Substitutions in a minibinder against an AMIN domain-containing protein

The target is an AMIN domain-containing protein from unclassified Nitrospira.

Target sequence: MHIRITCRRLLLFGLTALLLCTLGMAPHPSSEVHLWELLSAPSSPDQPQITRQPWVIRAQKIRLHQTILDMLRDPKLPVPSGIILDLTSDTSHEMVIDSKTPGALSTTIIQGHAQKVADSDIILVIKDRSIAGTIRMDTRVFRIQSTGDNEHLLVEINPEKLPPD

Starting minibinder sequence: MRRKLSRKARIVLLQIFFHLSPEDEAAVFDGLAAHPYSSHHRLYDEMADELDGIAEATDEGRLDRAIKRLLKSPAFRRFIAYARRRRRR

A model of the two together, with the target as the first chain:
């Protein structure tokens, strides 16, 4: 009965494929790539003076993941997918890159938006190992500022205290 | 009435920040945000006009030259000096 052995092997392969789909193959554990790491607690009273303004809600030191930054900066490399921006300890968004264009004086301009956030706007300008940027997410506004020594600040701003439109 | 920067002007400003110290970068930001109470609001309007003019450049060479010219200009130096002084208050 030659078909019985073949059917049993096909059933085993089918169960194995189904098990992989249900147990681990559907999740994407290796697809998350973070552009930076949050280094300090927000709103510390010891924040640098450059963040002590009435419109600043919080400021955090961040460390850029330089390999990811290099891929974003290089005009000849494809834009990576699945880049995560960590805005607070419990708030993160995947960036969808809409354009990558050369800027002035050896900069690269990344414009994008947050996946699943219809009213979002991300502008990152990259030069060497540094970025300058703004991130708008619904009603929240963030700025990224270099502080030297390959360190950056992620600063959340109160839009109601900014100049009116 | 305070003038709002266009999107393209904001992108130009972000490119300029790489040519400033971290303190001057913060001072420029603070100066823009603090504009409503200053008799010197004309400096911000003039700077916004310059940034909008630079943002109209359509090629990389013109943009580079315009930014380099702005960074050396007396208007930009006055703007930075004002932003530094106001920040120290």
């Amino acid at each position: 009965m030659h078909i019985r052995i073949t059917c049993r092997r096909l059933l085993l392969f089918g169960l194995t494929a189904l098990l992989l789909c249900t147990l681990g193959m559907a999740p994407h554990p290796s697809s998350e790539v973070h552009l930076w790491e949050l280094l300090s607690a927000p709103s510390s009273p010891d924040q640098p003076q450059i963040t002590r303004q009435p419109w600043v809600i919080r400021a955090q030191k961040i460390r850029l993941h330089q390999t990811i930054l290099d891929m974003l900066r290089d005009p000849k490399l494809p834009v990576p997918s699945g880049i995560i921006l960590d805005l607070t300890s419990d708030t993160s968004h995947e960036m969808v890159i809409d354009s990558k264009t050369p800027g002035a004086l050896s900069t690269t301009i990344i414009q994008g938006h947050a996946q699943k956030v219809a009213d979002s706007d991300i502008i990152l300008v990259i030069k060497d190992r540094s970025i300058a940027g703004t991130i708008r997410m619904d009603t929240r506004v963030f700025r990224i500022q270099s502080t030297g020594d390959n360190e950056h600040l992620l600063v959340e701003i109160n839009p109601e205290k900014l100049p009116p439109d | 009435m305070r003038r709002k920067l266009s999107r393209k002007a904001r992108i130009v400003l972000l490119q300029i920040f790489f040519h400033l110290s971290p303190e001057d970068e913060a001072a420029v930001f603070d100066g823009l945000a603090a504009h409503p109470y200053s008799s010197h609001h004309r400096l911000y309007d003039e700077m916004a006009d310059e940034l909008d003019g630079i943002a109209e450049a359509t090629d990389e060479g013109r943009l580079d030259r315009a930014i380099k010219r702005l960074l050396k200009s007396p208007a930009f130096r006055r703007f930075i000096a004002y932003a530094r002084r106001r920040r120290r208050r």

Every structure and binding outcome described here comes from computation rather than experiment.

Step 1. At first pass, Pro22→Phe seems to hurt predicted binding. On binder helix 2, proline rests against target Thr147 and makes a backbone hydrogen bond to Gln145. Phenylalanine keeps both and adds target Pro48, Ile50 and Leu153, but binder Arg87 loses its hydrogen bond to the target's Gln49 backbone. Extra local packing need not improve the whole interface, and the starting design remains the parent sequence.

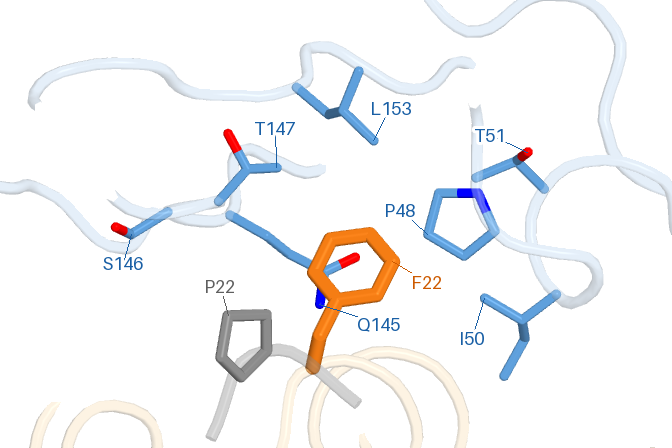
Pro22→Phe near target Ile50, Gln145 and Thr147, with the old side chain gray, the new one orange and target residues blue. Here and below, any dashes link polar atoms that lie close in one sampled model; the text follows the consensus of the predictions, so the two can differ.

Step 2. As far as predicted binding goes, Arg7→Phe/Leu14→Phe is about neutral. On binder helix 1, Arg7 hydrogen-bonds to target Gln111 and forms a salt bridge with Asp121; phenylalanine only lies against Gln111 and Ile123. At binder position 14, the ring covers the same target patch as leucine, including Ile123, Val125 and Ala132, which suggests room for a larger hydrophobic group. The pair is not kept.

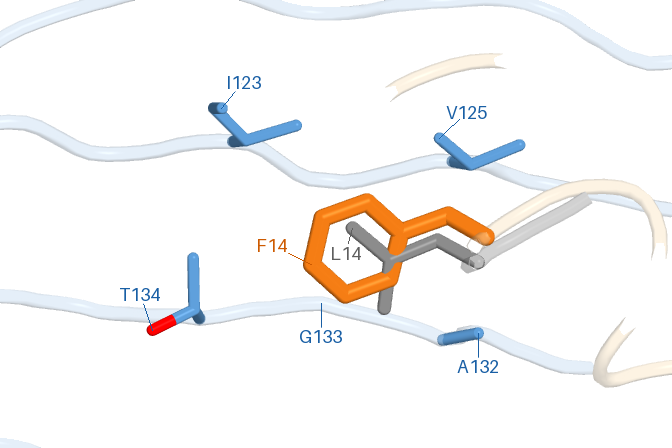
Leu14→Phe beside target Ile123, Val125, Ala132, Gly133 and Thr134.

Step 3. If we introduce Gln15→Asp/Lys68→Arg, we see far looser predicted binding. Aspartate retains glutamine's hydrogen bonds to target Thr107 and the Ala104 backbone but no longer reaches Val125. On binder helix 4, arginine gives up lysine's contact with target Leu105. A charge beside a hydrophobic surface may be costly, although the two effects cannot be separated. Both substitutions are dropped.

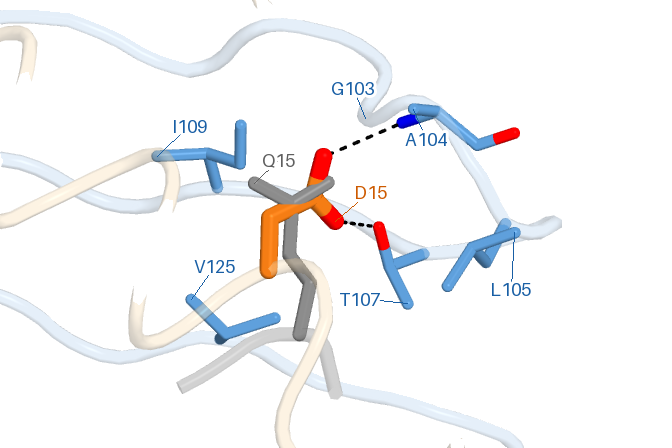
Gln15→Asp among target Gly103, Ala104, Thr107 and Val125.

Step 4. Relative to the parent sequence, Pro22→Ala/Glu25→Lys weakens the modelled association. In the parent, these helix 2 residues sit against target Thr147 and Gln145. Alanine only grazes Thr147 and lacks the backbone hydrogen bond to Gln145, while lysine just brushes target Ser146. The helix appears to lose some hold on this strand, and the parent stands.

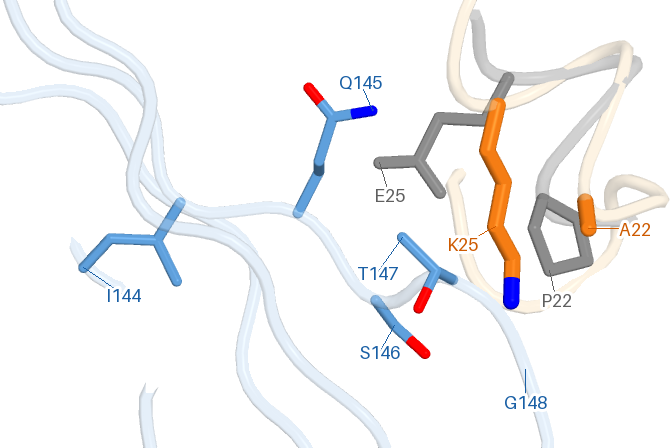
Pro22→Ala/Glu25→Lys alongside target Gln145, Ser146 and Thr147.

Step 5. With Glu25→Tyr/Ala26→Met in place, predicted engagement is far worse than with the parent sequence. Tyrosine still meets target Gln145, but methionine loses alanine's contact with target Ile50. Binder Pro22 and Arg87 also lose their hydrogen bonds to the target. The added bulk may prevent helix 2 from seating closely, though neither substitution can be blamed alone. We set both aside.

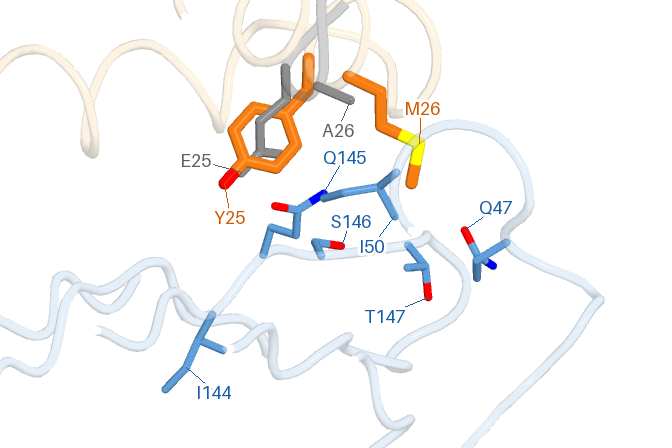
Glu25→Tyr/Ala26→Met near target Ile50 and Gln145.

Step 6. The Arg7→Gly variant's engagement with the target likely fades, according to the prediction. Glycine has no side chain to replace arginine's hydrogen bond to target Gln111, salt bridge with Asp121 or packing against Ile123. Its flexibility may also destabilize binder helix 1, so the missing contacts need not be the whole cause. Arginine stays.

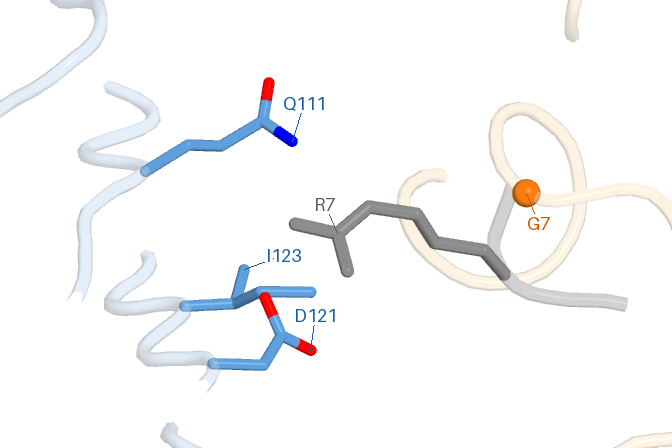
Arg7→Gly opposite target Gln111, Asp121 and Ile123.

Step 7. On a quick look, Asp64→Leu seems neutral for predicted binding. On binder helix 4, aspartate touches target Leu105 and hydrogen-bonds to its backbone; leucine keeps only the packing. Elsewhere, the backbones of binder Ala33 and Ala34 gain hydrogen bonds to target Arg136, perhaps offsetting the loss. The parent sequence is unchanged.

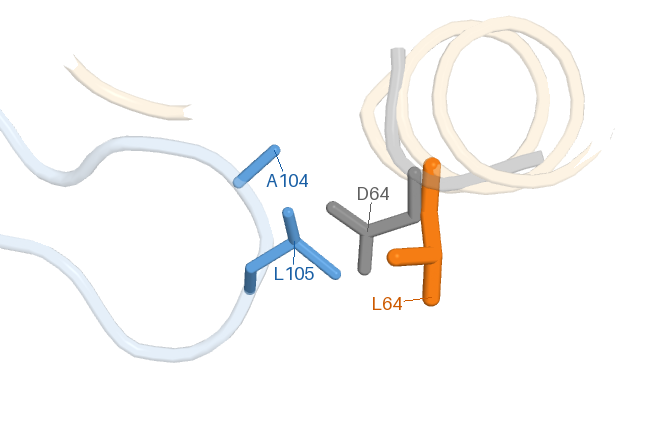
Asp64→Leu beside target Ala104 and Leu105.

Step 8. As far as binding the target goes, Arg2→Tyr is predicted to be about neutral. The position lies in a loop at the binder's N-terminus, where neither side chain makes a lasting contact with the target. That probably explains why exchanging a charge for a ring matters little. It is not carried forward.

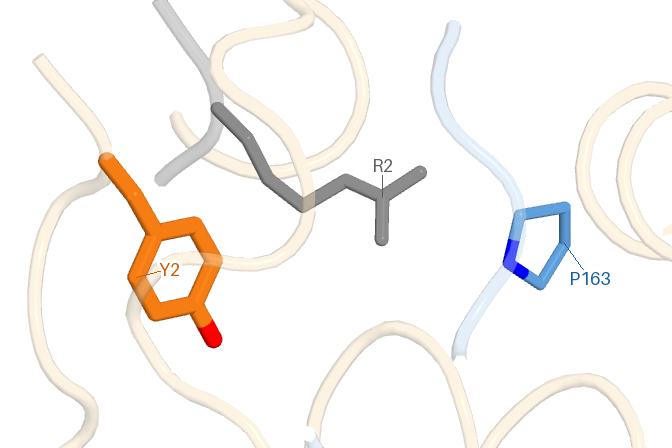
Arg2→Tyr shown with target Pro163.

Step 9. If we introduce Phe29→Leu, we see looser binding in the model. The phenylalanine on binder helix 2 lies against target Arg143 and Ile157. Leucine keeps Arg143 but exchanges Ile157 for Ile50 and Trp55. The binder shifts, and its Pro22, Ala26 and Lys68 lose interactions, suggesting that position 29 influences how the whole protein docks. We keep the parent.

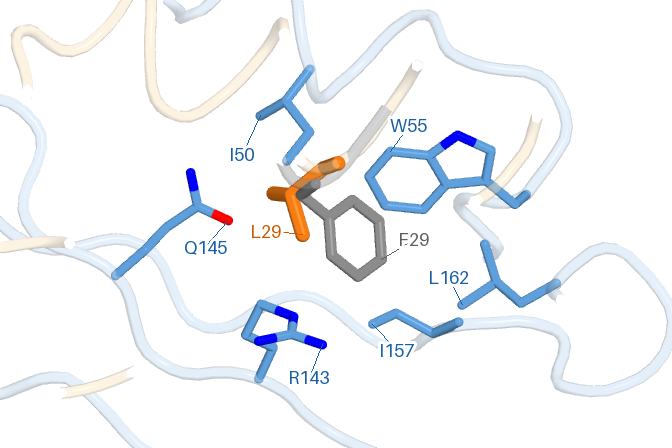
Phe29→Leu among target Ile50, Trp55, Arg143 and Ile157.

Step 10. Relative to the parent sequence, Arg7→Pro leaves the predicted association essentially unaltered. Like glycine, proline gives up the contacts with target Gln111, Asp121 and Ile123, so these appear dispensable in some settings. New backbone hydrogen bonds from binder Ala33 and His40 to target Arg136 and Asp165 may compensate, but the local contacts do not explain the difference from glycine. Proline is not adopted.

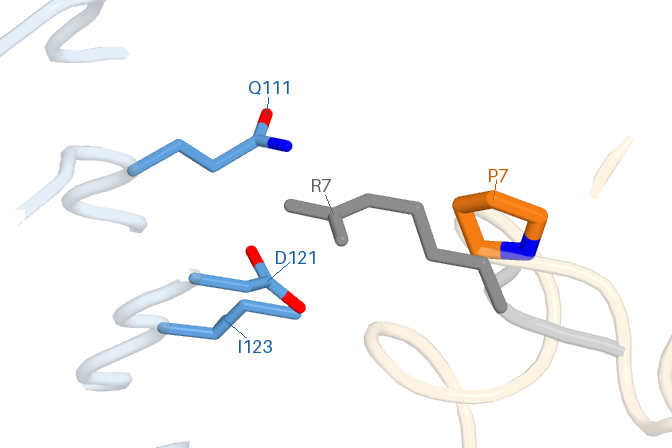
Arg7→Pro opposite target Gln111, Asp121 and Ile123.

Step 11. With Leu14→Met/Ala26→Pro in place, the target is expected to be engaged less well than by the parent sequence. Methionine retains target Val125, Gly133 and Thr134 but loses Ile123 and Ala132. Proline preserves alanine's contact with target Ile50, yet may strain binder helix 2 because it lacks a backbone amide hydrogen. Either could be responsible, and both are discarded.

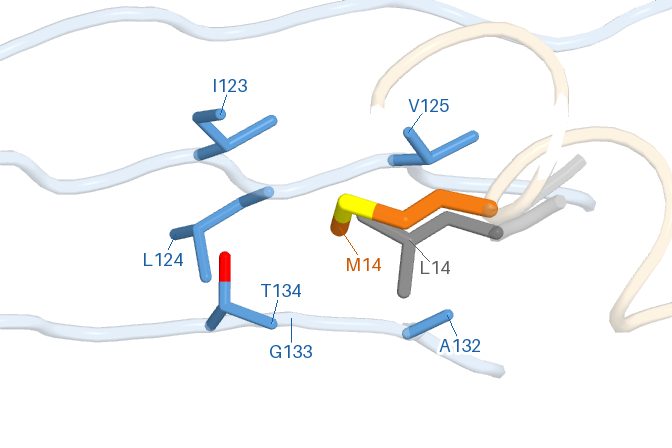
Leu14→Met near target Ile123, Val125, Ala132 and Thr134.

Step 12. The Glu25→Lys variant's predicted engagement likely weakens. This isolates one substitution from step 4: lysine again abandons glutamate's contact with target Gln145 and scarcely reaches Ser146. The hydrogen bonds from binder Pro22 and Arg87 also disappear. A positive charge may be unwelcome along the strand carrying target Arg143. Glutamate stays.

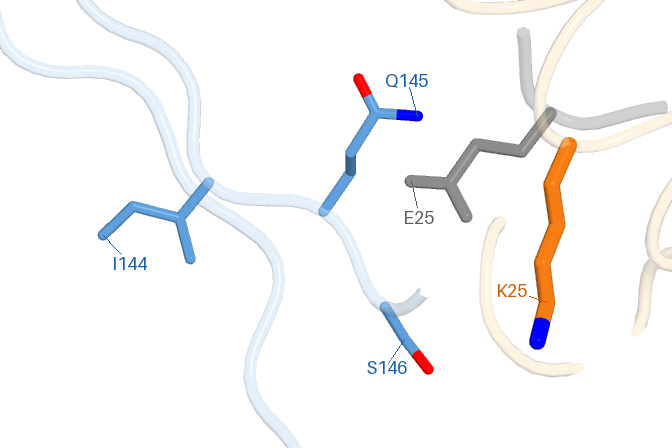
Glu25→Lys alongside target Ile144, Gln145 and Ser146.

Step 13. At first pass, His19→Gly seems to leave predicted binding steady. Histidine on binder helix 1 leans on target Leu105, and glycine removes that contact. Binder Asp64, Ile67 and Lys68 still cover the same leucine, which may make the histidine redundant. The parent sequence stands.

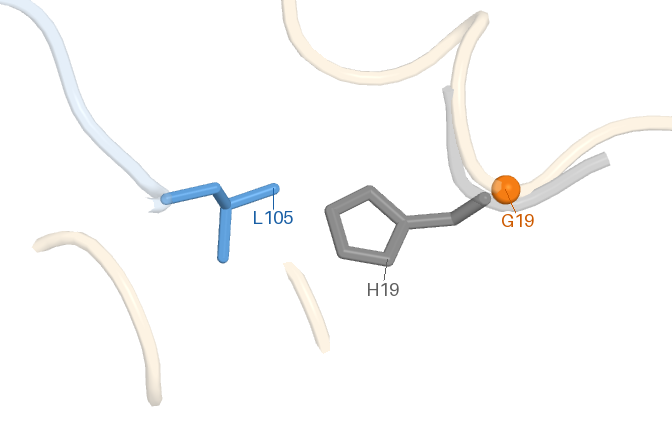
His19→Gly next to target Leu105.

Step 14. As far as predicted binding goes, Pro36→Glu is beneficial. The proline on binder helix 2 has no stable partner on the target, whereas glutamate forms a salt bridge with target Arg136. Binder Tyr37 and His41 also gain contacts with target Pro159 and Asp165, respectively. Both charge pairing and release of proline's backbone constraint may contribute. This variant becomes the parent sequence.

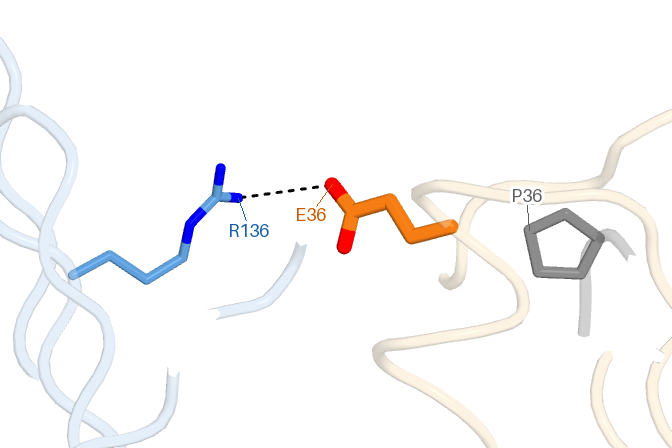
Pro36→Glu with target Arg136, the old binder laid onto the new pose.

Step 15. If we introduce Asp30→Gln, we see looser computed binding. In the current parent, this helix 2 aspartate forms a salt bridge with target Arg143 and a hydrogen bond to Trp55. Neutral glutamine touches target Trp55 and Pro163 but makes neither bond. Binder Glu25 pairs with Arg143 instead, apparently without making up the loss. Aspartate is retained.

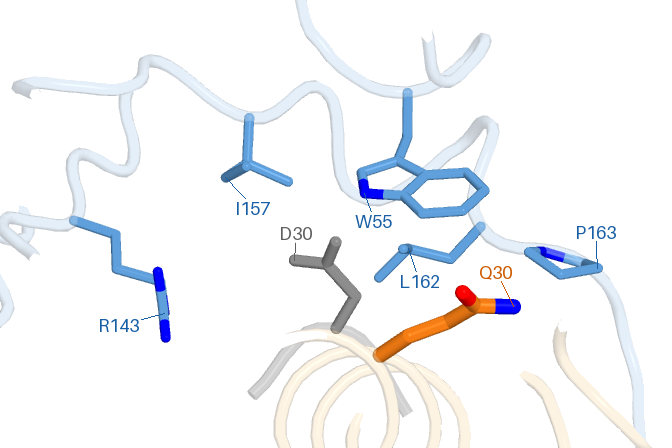
Asp30→Gln among target Trp55, Arg143, Leu162 and Pro163.

Step 16. Relative to the parent sequence, Phe29→Met/Ala33→Arg strengthens the predicted association. On binder helix 2, methionine keeps target Arg143 but gives up Thr134, Val141 and Ile157. Where alanine hardly reaches target Ile157 and Leu162, arginine lies along both, touches Pro163 and hydrogen-bonds to the Lys161 backbone. Binder Arg10 and Glu36 lose their salt bridges to target Asp121 and Arg136. A better grip on the target's C-terminal loop may outweigh these losses, but neither substitution is tested alone. Both enter the parent sequence.

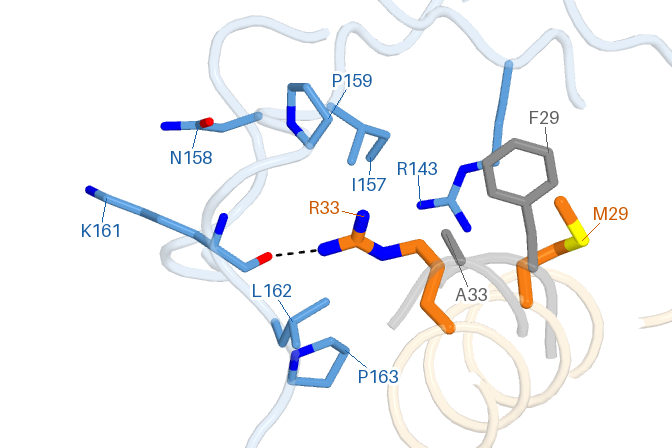
Phe29→Met/Ala33→Arg near target Arg143, Ile157, Lys161, Leu162 and Pro163.

Step 17. With Arg86→Lys in place, modelled engagement is worse than with the parent sequence. On binder helix 5, arginine hydrogen-bonds to the target's Pro164 backbone and forms a salt bridge with Asp165. Lysine instead touches Asp165 and bonds to its backbone, while binder Arg33 loses target Ile157 and Lys161. Since the charge is unchanged, arginine's broader, branched tip probably matters. Arginine stays.

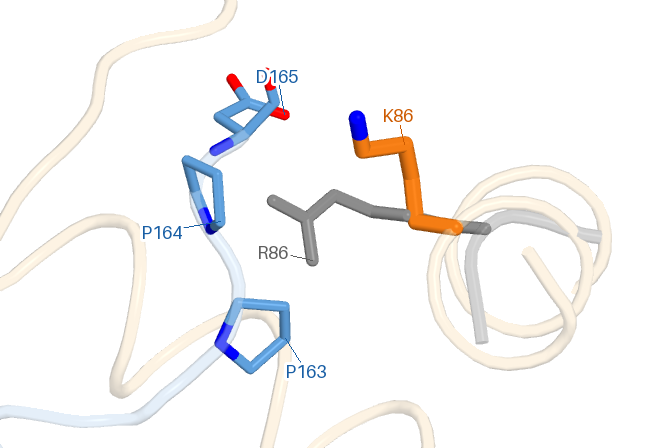
Arg86→Lys beside target Pro163, Pro164 and Asp165.

The best design overall comes from step 16 and carries Phe29→Met/Ala33→Arg/Pro36→Glu. It is predicted to bind better than the starting design, and its interface is modelled with confidence.

Final minibinder sequence: MRRKLSRKARIVLLQIFFHLSPEDEAAVMDGLRAHEYSSHHRLYDEMADELDGIAEATDEGRLDRAIKRLLKSPAFRRFIAYARRRRRR

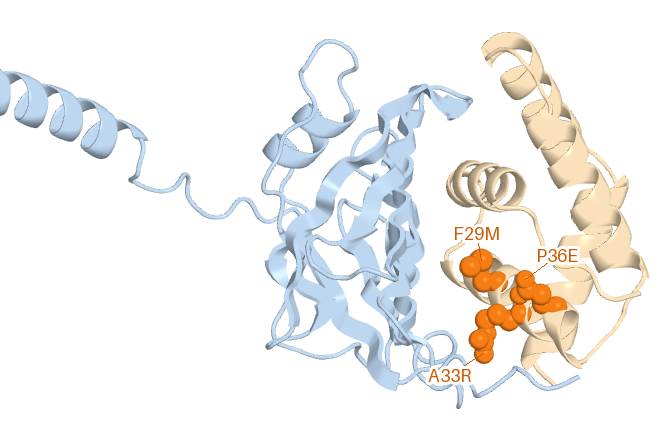
The final complex, with the target pale blue, the binder pale orange and side chains that differ from the start as orange spheres.

The predictions favor a hydrophobic face on binder helix 1, where Ile11, Leu14 and Phe18 cover the target's strands around Ile123, Val125 and Ala132, with neutral, polar Gln15 bonding alongside. Binder helix 4 covers target Ala104 and Leu105. Binder positions 2, 19 and 64 tolerate the substitutions tried, while position 7 accepts proline but suffers with glycine.

On binder helix 2, they favor Pro22, Glu25 and a small Ala26, followed by an acidic Asp30 facing target Arg143 and Trp55. The gains come further along the binder from Glu36, although its salt bridge does not persist, and from flexible Met29 together with a long Arg33 that reaches the target's C-terminal loop. Binder Arg86 holds the end of that same loop. The predictions advise against phenylalanine at binder position 22, lysine at 25 or 86, leucine at 29 and glutamine at 30, and most strongly against the pairs Gln15→Asp/Lys68→Arg and Glu25→Tyr/Ala26→Met.